# Substitutions in a minibinder against a Rhodococcus MepB family protein

The starting design is a helical minibinder of 81 residues, set against a MepB family protein from Rhodococcus sp. KBS0724. All structures and binding outcomes described here are computed, not measured.

Target sequence: MSSSLPMNADGCTWSTPIPEPEGTVYRRAKTTPTKLGQFVTLWQRSDAGPIRPFDVSDGVELFVVEVYNEEQLGHFIFPVDALVRRGVVSTDFAGGKRAIRVYPPWVTPTSAQALKTQSWQLEFFRPTLCN

Starting design: QKLTKAEREFLMELMEMEGGDFGSLYRKYGNMTLKEIRKALSKSEREELYAVFQMFRDANEDPDDPLNKKVAAIFKELLGQ

Folding the sequences together gives this model.
């Protein structure tokens, strides 16, 4: 999985290979009534107790975020390197984010910040294919 | 001052995303002013609220969004900041 492309060409399964248990974090995003897009937590509990972002040293290679509305289903398949570049996954425990908002293609954000975020996220979006 | 309905619903939503029991906090504190809640919060409740605040800031990056400003002010009052 970690070395596989995210797209399944067969057309009868969801658009990515089944995630491997090691090196993959799976999250289902949540709809929030006050904001566009969906909310997803991306944190771990530190040894001292406070939550922290995922760090490169955690060994995660892929972050799979399931997204949906009443009619559509899909996944963002984020390689760790993409999330490091966007400041989501921390390096040497510096920076990172404990939660993010994701913007599937069926959402039309209105703020400049959200549009920029959607723009890079959509490179990693994969629709769910039929079954 | 008491939380508005919209403020309460938004805070409940955020706390449920963390997996915390904000519904329990809301039922316990929902008719109190922010200053009364701040005084009544336990250490573990304050730590939970702080974690929710961190997630809020990380996921709600537009500094010009009036809702972001309002919610941030609520968290600052609850946490004594």
């Amino acid at each position: 999985m970690s070395s596989s492309l995210p797209m399944n060409a067969d057309g009868c399964t969801w658009s990515t290979p089944i995630p491997e248990p090691e090196g993959t974090v799976y999250r289902r995003a949540k709809t929030t009534p006050t904001k566009l897009g969906q909310f997803v937590t991306l944190w771990q509990r530190s040894d001292a107790g406070p939550i922290r972002p995922f760090d490169v040293s955690d060994g995660v290679e892929l972050f799979v975020v399931e997204v949906y509305n009443e009619e559509q289903l899909g996944h963002f398949i984020f390689p760790v390197d993409a999330l490091v570049r966007r400041g989501v996954v921390s390096t040497d425990f510096a920076g990172g984010k404990r939660a993010i908002r994701v913007y599937p293609p069926w959402v039309t954000p209105t703020s400049a910040q959200a549009l920029k975020t959607q723009s890079w996220q959509l490179e990693f979006f994969r629709p769910t294919l039929c079954n | 001052q008491k939380l508005t309905k919209a403020e309460r619903e938004f805070l409940m939503e955020l706390m449920e995303m963390e997996g915390g029991d904000f519904g329990s906090l809301y039922r316990k504190y929902g008719n109190m002013t922010l200053k009364e809640i701040r005084k009544a919060l336990s250490k573990s409740e304050r730590e939970e609220l702080y974690a929710v605040f961190q997630m809020f800031r990380d996921a709600n990056e537009d500094p010009d969004d009036p809702l972001n400003k309002k919610v941030a002010a609520i968290f600052k009052e609850l946490l004594g900041q």

The binder's helix 1 lies along a target loop running from K30 to K35. Its helix 4 covers the target's strand residues F39, T41, A99 and I100 and reaches nearby I51, K97 and R98. The binder's next loop and helix 5 bring polar side chains toward target K35, K97 and Q113. Each trial makes one or two substitutions in the running best, initially this design, and is compared with it.

## Trial 1: N60D

Binder N60, in the loop after helix 4, rests against target K35. Changing it to aspartate leaves the ranking about the same. D60 forms salt bridges with target K35 and R101, but these bring no net predicted gain, perhaps because burying a charge costs about as much as the pairing returns. N60 stays.

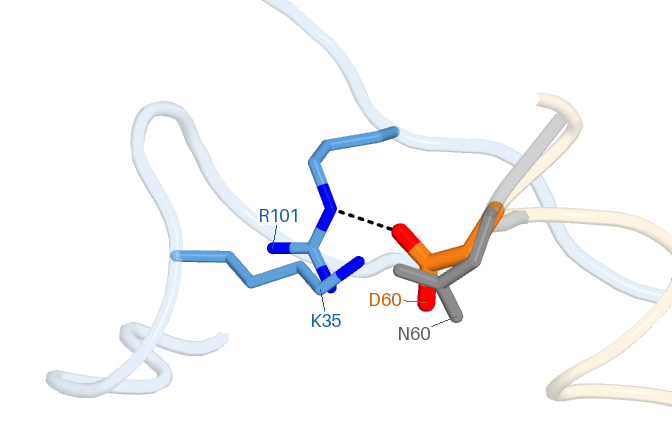
N60D near target K35 and R101, with the old side chain in gray, the new one in orange and target residues in blue. These views use one predicted model apiece and draw its polar contacts as dashes; the description keeps to bonds found in a majority of the models.

## Trial 2: D58E+N68G

Binder D58, on helix 4, touches target K97 and holds target R98 through both a salt bridge and a hydrogen bond to its backbone. Binder N68, on helix 5, hydrogen bonds to target K35. The pair is predicted to impair binding severely, and no reliable bound structure emerges. Glutamate may be too long, and glycine removes a polar side chain while tending to loosen helices. Either could be responsible.

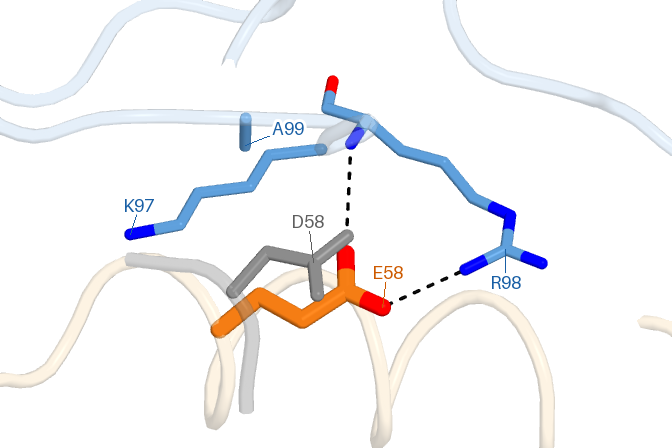
D58E beside target K97, R98 and A99.

## Trial 3: A59Y

Binder A59, on helix 4, nestles against target F39, A99 and I100. With tyrosine here, the design ranks far lower and cannot be placed on the target with confidence. The likely reason is space: a site that fits a methyl group closely has little room for an aromatic ring.

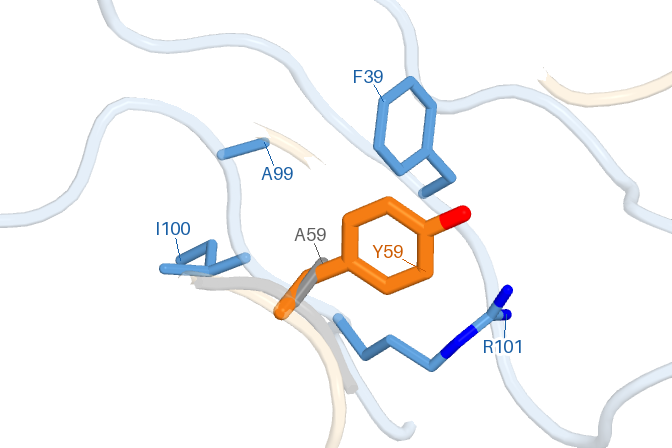
A59Y among target F39, A99, I100 and R101.

## Trial 4: Q54F

Binder Q54, also on helix 4, lies against target R98. Phenylalanine is expected to reduce affinity. The ring still touches that arginine, and binder E61 gains a hydrogen bond to target Q113, so the contacts do not explain the drop. A rigid ring may simply fit less well than a flexible chain.

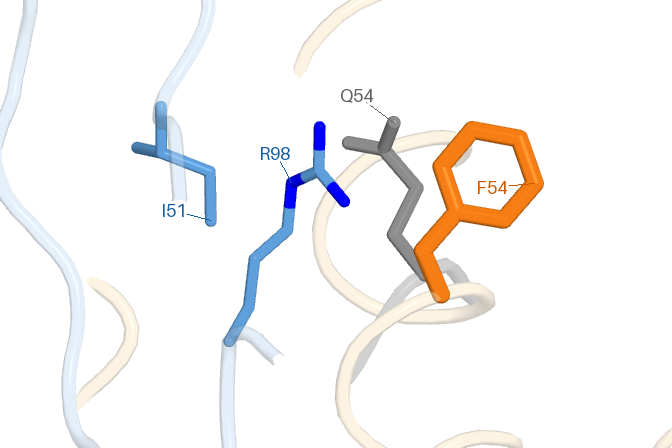
Q54F next to target I51 and R98.

## Trial 5: N60K+E61M

In the binder's loop, N60 touches target K35, while E61 forms a salt bridge with target K97 and brushes Q113. Together these substitutions are expected to reduce affinity sharply, leaving the binding mode uncertain. They add a positive charge and remove a negative one opposite a lysine-rich surface, which plausibly makes the loop a poorer electrostatic match.

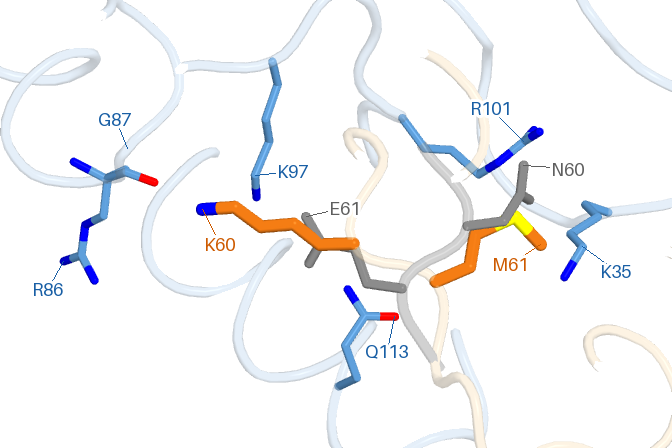
N60K+E61M overlaid on the earlier design's pose, with target K35, K97, R101 and Q113.

## Trial 6: D62E

Binder D62, in the same loop, only grazes target S111 and Q113. The glutamate variant ranks higher and becomes the running best.

E62 forms a salt bridge with target K35, probably helped by its extra methylene. Its neighbors also adjust. Binder E61 gives up its salt bridge with target K97, meets target Y103 and hydrogen bonds to Q113 and the backbone of S111, while binder N60 leaves target K35. The benefit may come from this whole rearrangement.

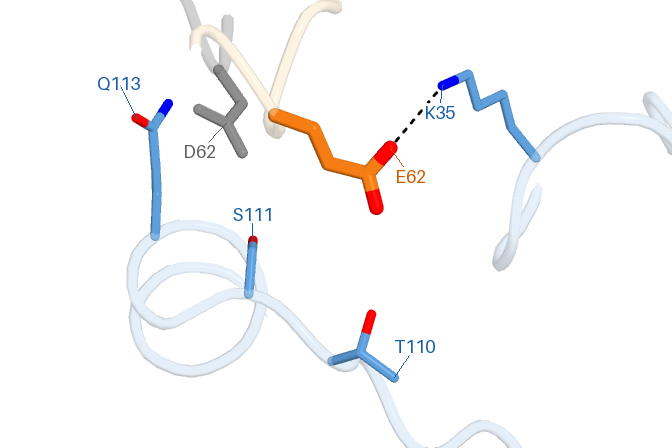
D62E with target K35, T110, S111 and Q113.

## Trial 7: F10Y+M17V

Both positions lie on the binder's helix 1, where F10 contacts target T34 and K35, and M17 contacts target T32 and F39. This combination is predicted to improve binding and is carried forward.

Y10 keeps the ring's contacts and adds a hydrogen bond to target R101. The shorter V17 retains target F39 but lets go of T32. Binder L14 now reaches target F39 and binder E18 hydrogen bonds to target W43, although binder M55 loses target I51. The new hydroxyl and a closer seating of the helix could both contribute; neither substitution is tested alone.

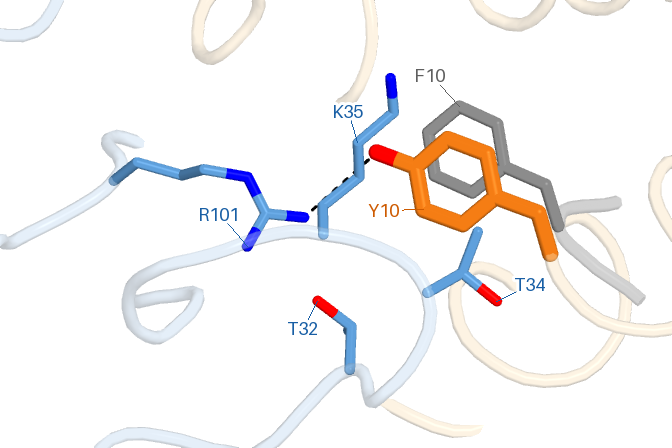
F10Y with target T32, T34, K35 and R101.

## Trial 8: E13V+D58H

Binder E13, on helix 1, lies along target T32, P33 and T34, hydrogen bonding to the side chain and backbone of T34. Binder D58 grips target R98. The variant ranks much lower, with no trustworthy pose. Valine has no side-chain group for hydrogen bonding and histidine lacks a negative charge, so two polar anchors are probably weakened at once.

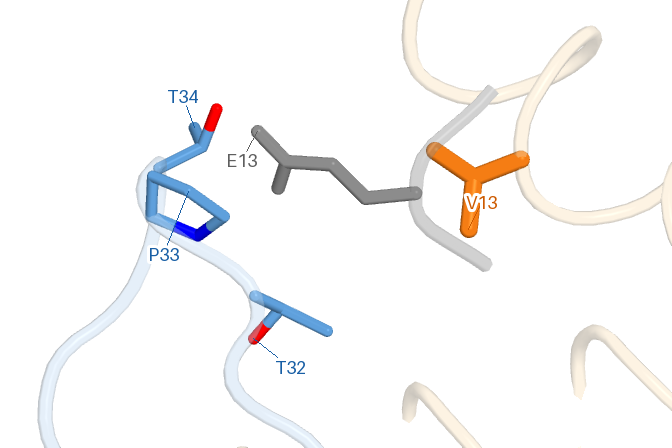
E13V overlaid on the earlier design's pose, with target T32, P33 and T34.

## Trial 9: E61L

Binder E61 now sits against target Y103, A114 and T117, with hydrogen bonds to target S111, Q113 and T117. Leucine makes little difference to predicted binding, so E61 is retained.

L61 touches target Y103, Q113, A114 and T117 without those hydrogen bonds. Meanwhile, binder E62 trades its salt bridge with target K35 for a hydrogen bond to S111. Nonpolar contact seems to make up for the lost polar interactions, suggesting that position 61 need not be charged in this setting.

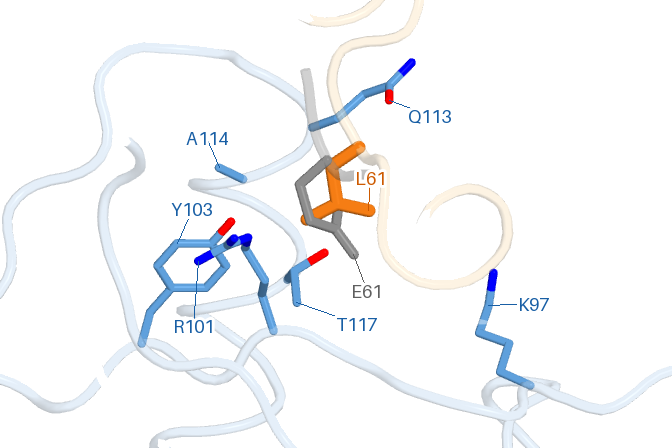
E61L with target residues including Y103, Q113, A114 and T117.

## Trial 10: E13I+D58E

Binder E13 hydrogen bonds to target T34, and binder D58 pairs with target R98. Replacing both is predicted to impair binding greatly.

E58 preserves the aspartate's interactions, whereas I13 touches only target T32 and P33. Binder Y10 also loses target T34, and binder E18 loses target W43. This suggests a loosened helix 1, though the longer acid at 58 may share the blame.

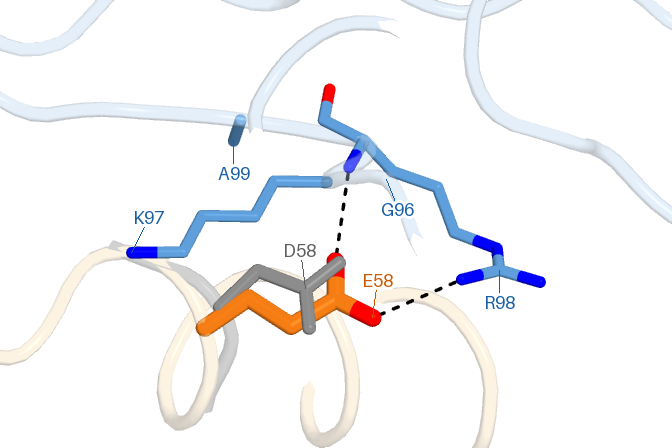
D58E with target G96, K97, R98 and A99.

## Trial 11: D58E+N68Y

Binder D58 holds its place by target K97 and R98, while binder N68 makes only marginal contact with target K35 in the running best. A large reduction in affinity is expected from this pair.

E58 again keeps its bonds to target R98, and Y68 finds no consistent partner. Despite some new contacts elsewhere, binder Y10 loses its hydrogen bond to target R101, and binder L14 and M55 both leave target F39. Either substitution may be nudging the binder out of position.

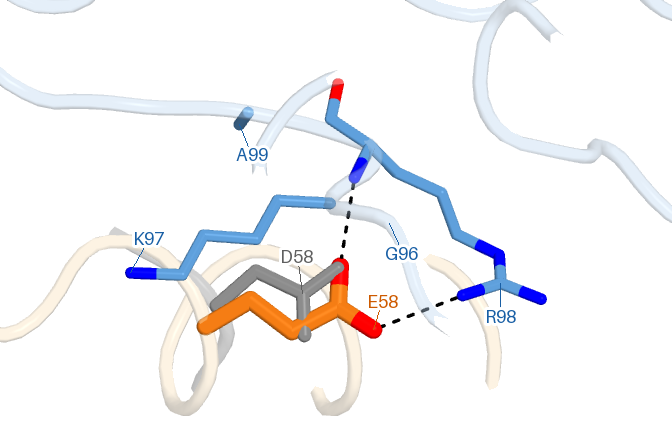
The D58E substitution near target G96, K97, R98 and A99.

## Trial 12: A59K+P63M

Binder A59 fits against target F39, A99 and I100, and binder P63, in the loop, just skims target Q113. The result ranks far lower and yields no dependable complex. Lysine probably crowds the small nonpolar site, as tyrosine appears to, and removing proline may also relax the loop.

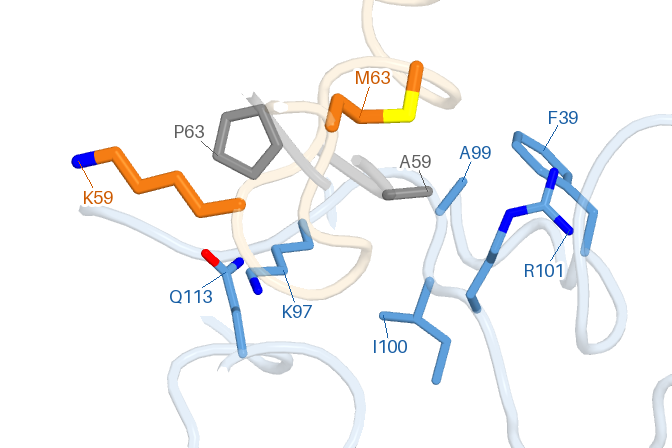
A59K+P63M overlaid on the earlier design's pose, with target F39, A99, I100 and Q113.

## Trial 13: Q54L+M55L

On helix 4, binder Q54 touches target R98, and binder M55 spreads across target F39, T41, W43, R98 and A99. The two leucines are expected to enhance affinity, making this the running best.

L54 reaches target P50 as well as R98, while L55 exchanges target W43 for I51. Binder Y50 also meets target P50, and the backbone of binder V17 hydrogen bonds to target K30. Better nonpolar coverage of the target's P50 and I51 plausibly outweighs the approach of binder R57 to the like-charged target R98. How the gain divides between the leucines is unknown.

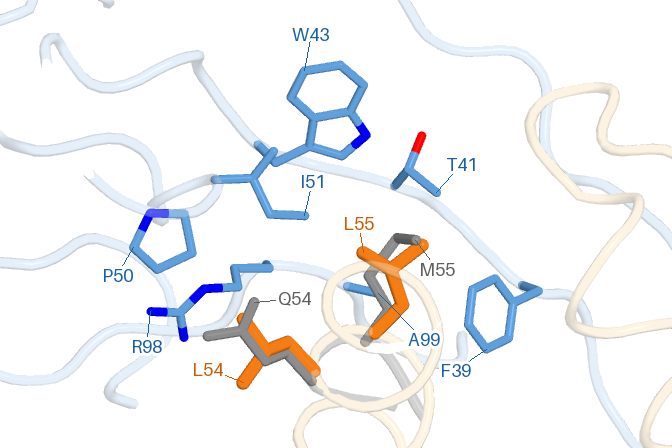
Q54L+M55L with target F39, T41, W43, P50, I51, R98 and A99.

## Trial 14: E18L+D58K

Binder E18, just past helix 1, lies against target T41 and W43 and hydrogen bonds to both. Binder D58 supplies the salt bridge to target R98. These changes are predicted to impair binding heavily, and the binder has no well-defined placement. Leucine cannot make the glutamate's hydrogen bonds, and lysine would likely be repelled by the target's K97 and R98.

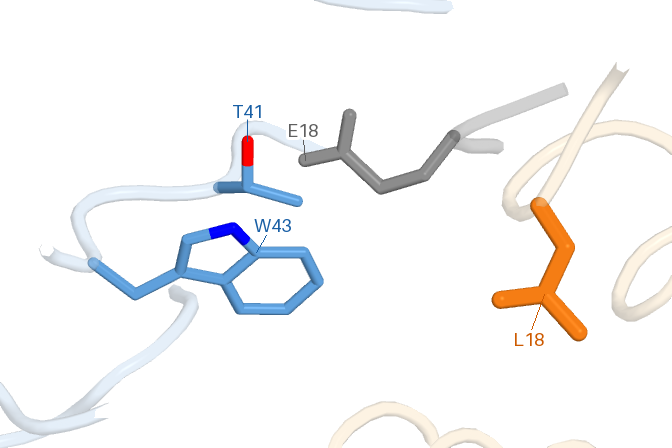
E18L beside target T41 and W43.

## Trial 15: E13A+E62M

Binder E13 is anchored on target T34, and binder E62 forms a salt bridge with target K35. Without these glutamates the design ranks much lower, and its pose is unresolved. Both acids address the same target loop, so removing them together probably leaves it poorly held.

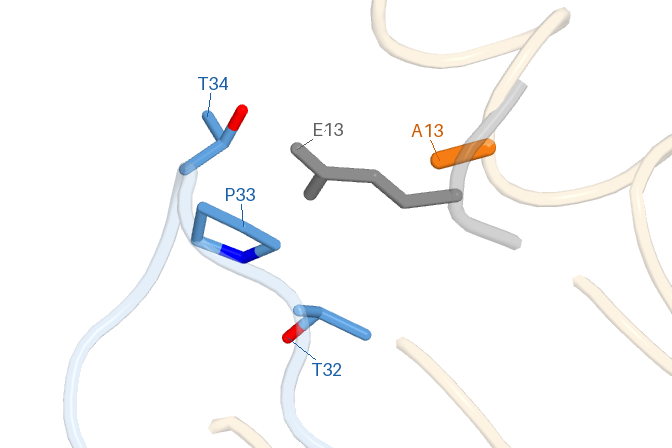
E13A overlaid on the earlier design's pose, near target T32, P33 and T34.

## Trial 16: L54V+A59D

Binder L54 contacts target P50 and R98, and binder A59 sits against target F39, A99 and I100. Affinity is expected to fall steeply, with no convincing bound arrangement. Valine has less reach and suits helices less well than leucine. Aspartate adds bulk and charge at the tight nonpolar site, which may be the larger problem given the other results at 59.

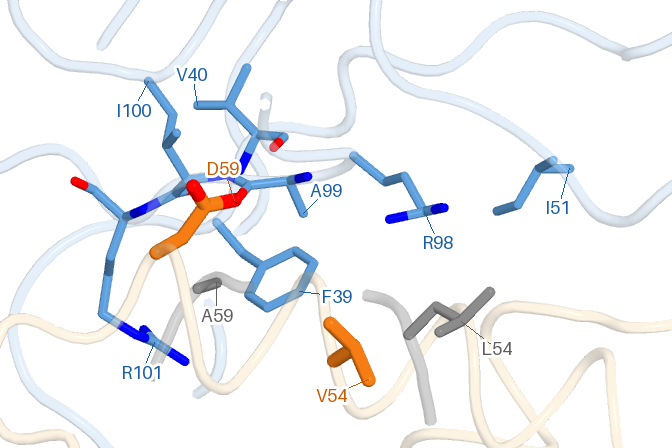
L54V+A59D overlaid on the earlier design's pose, with target F39, I51, R98, A99 and I100.

## Trial 17: L54D

Binder L54, which spans target P50 and R98, is now changed by itself. Aspartate is predicted to impair binding. D54 gains a salt bridge with target R98 but loses P50. Binder Y50 also leaves that proline, and binder L55 leaves target T41. The nonpolar fit here appears to be worth more than another charge pair.

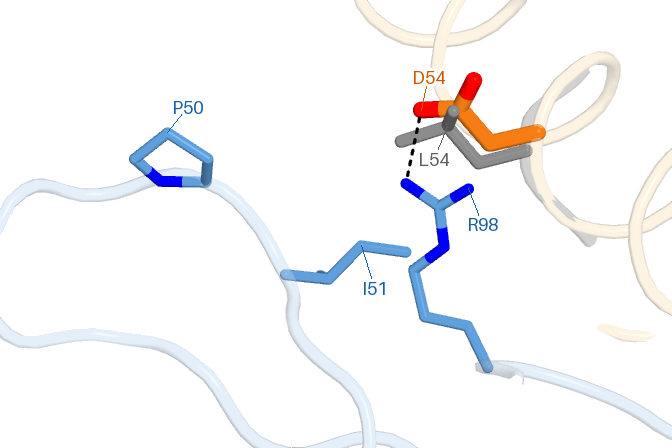
L54D with target P50, I51 and R98.

## Trial 18: V17I

Binder V17 touches target F39 and hydrogen bonds through its backbone to target K30. Isoleucine ranks about level with it. I17 makes the same contacts, so the extra carbon seems tolerated without adding anything. V17 remains.

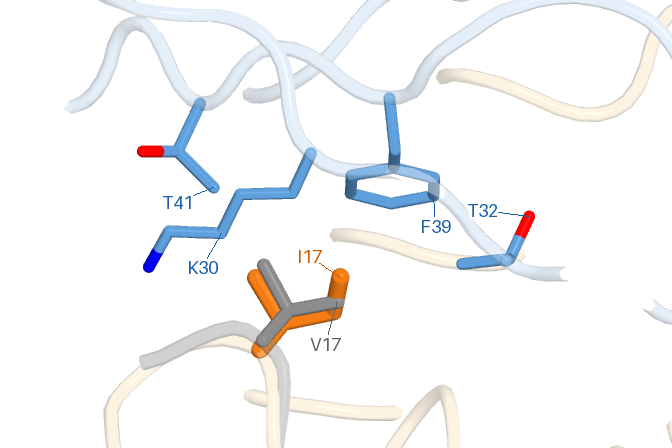
V17I with target K30, T32, F39 and T41.

## Trial 19: N68W

In the running best, binder N68 hydrogen bonds to target K35. Tryptophan ranks far lower. W68 makes no lasting contact with the target, binder Y10 loses target R101, and binder L14 and L55 lose target F39, despite some gains nearby. The pattern resembles that of D58E+N68Y, suggesting that a bulky ring at 68 disturbs how the binder sits.

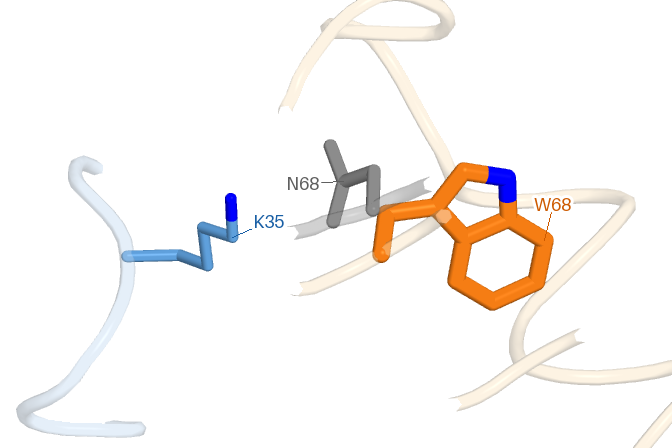
N68W near target K35.

## The final design

The best design overall comes from trial 13 and carries F10Y+M17V+Q54L+M55L+D62E. It ranks far higher than the starting design, and its interface is predicted with confidence.

Final sequence: QKLTKAEREYLMELMEVEGGDFGSLYRKYGNMTLKEIRKALSKSEREELYAVFLLFRDANEEPDDPLNKKVAAIFKELLGQ

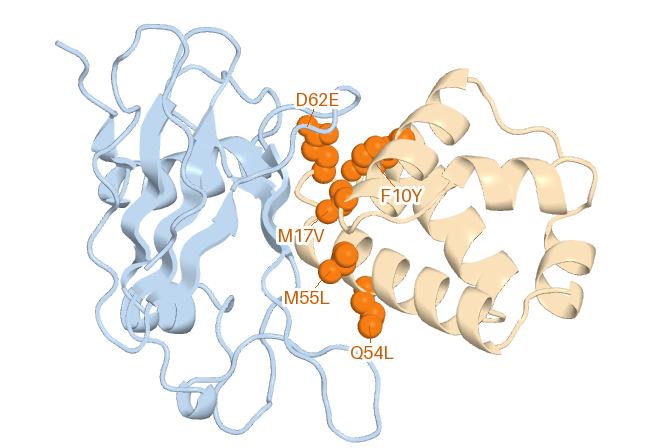
The final complex, with the target in pale blue, the binder in pale orange and side chains that differ from the start as orange spheres.

## What this target wants from a binder

The predictions favor a close-fitting nonpolar center. Binder L14, V17, L55 and A59 gather around target F39, and binder L54 extends the patch to target P50. Position 59 appears to need a very small side chain. Leucines work well together at 54 and 55, and either valine or isoleucine serves at 17.

Around this center, the predictions favor well-placed polar groups: binder Y10 toward target R101, E13 on target T34, E18 by target T41 and W43, and D58 on target R98. Binder E62, D65 and N68 surround target K35. Every variant that replaces E13, E18 or D58 ranks far lower, even with glutamate at 58, but each includes a second substitution, so their individual importance is inferred. Binder position 60 accepts asparagine or aspartate, and 61 accepts glutamate or leucine.

The changes to avoid are bulk or charge at binder position 59, large rings at 68, phenylalanine or aspartate at 54, and probably positive charges facing the target's lysines and arginines. An added salt bridge does not reliably improve predicted binding, especially when it costs nonpolar contact.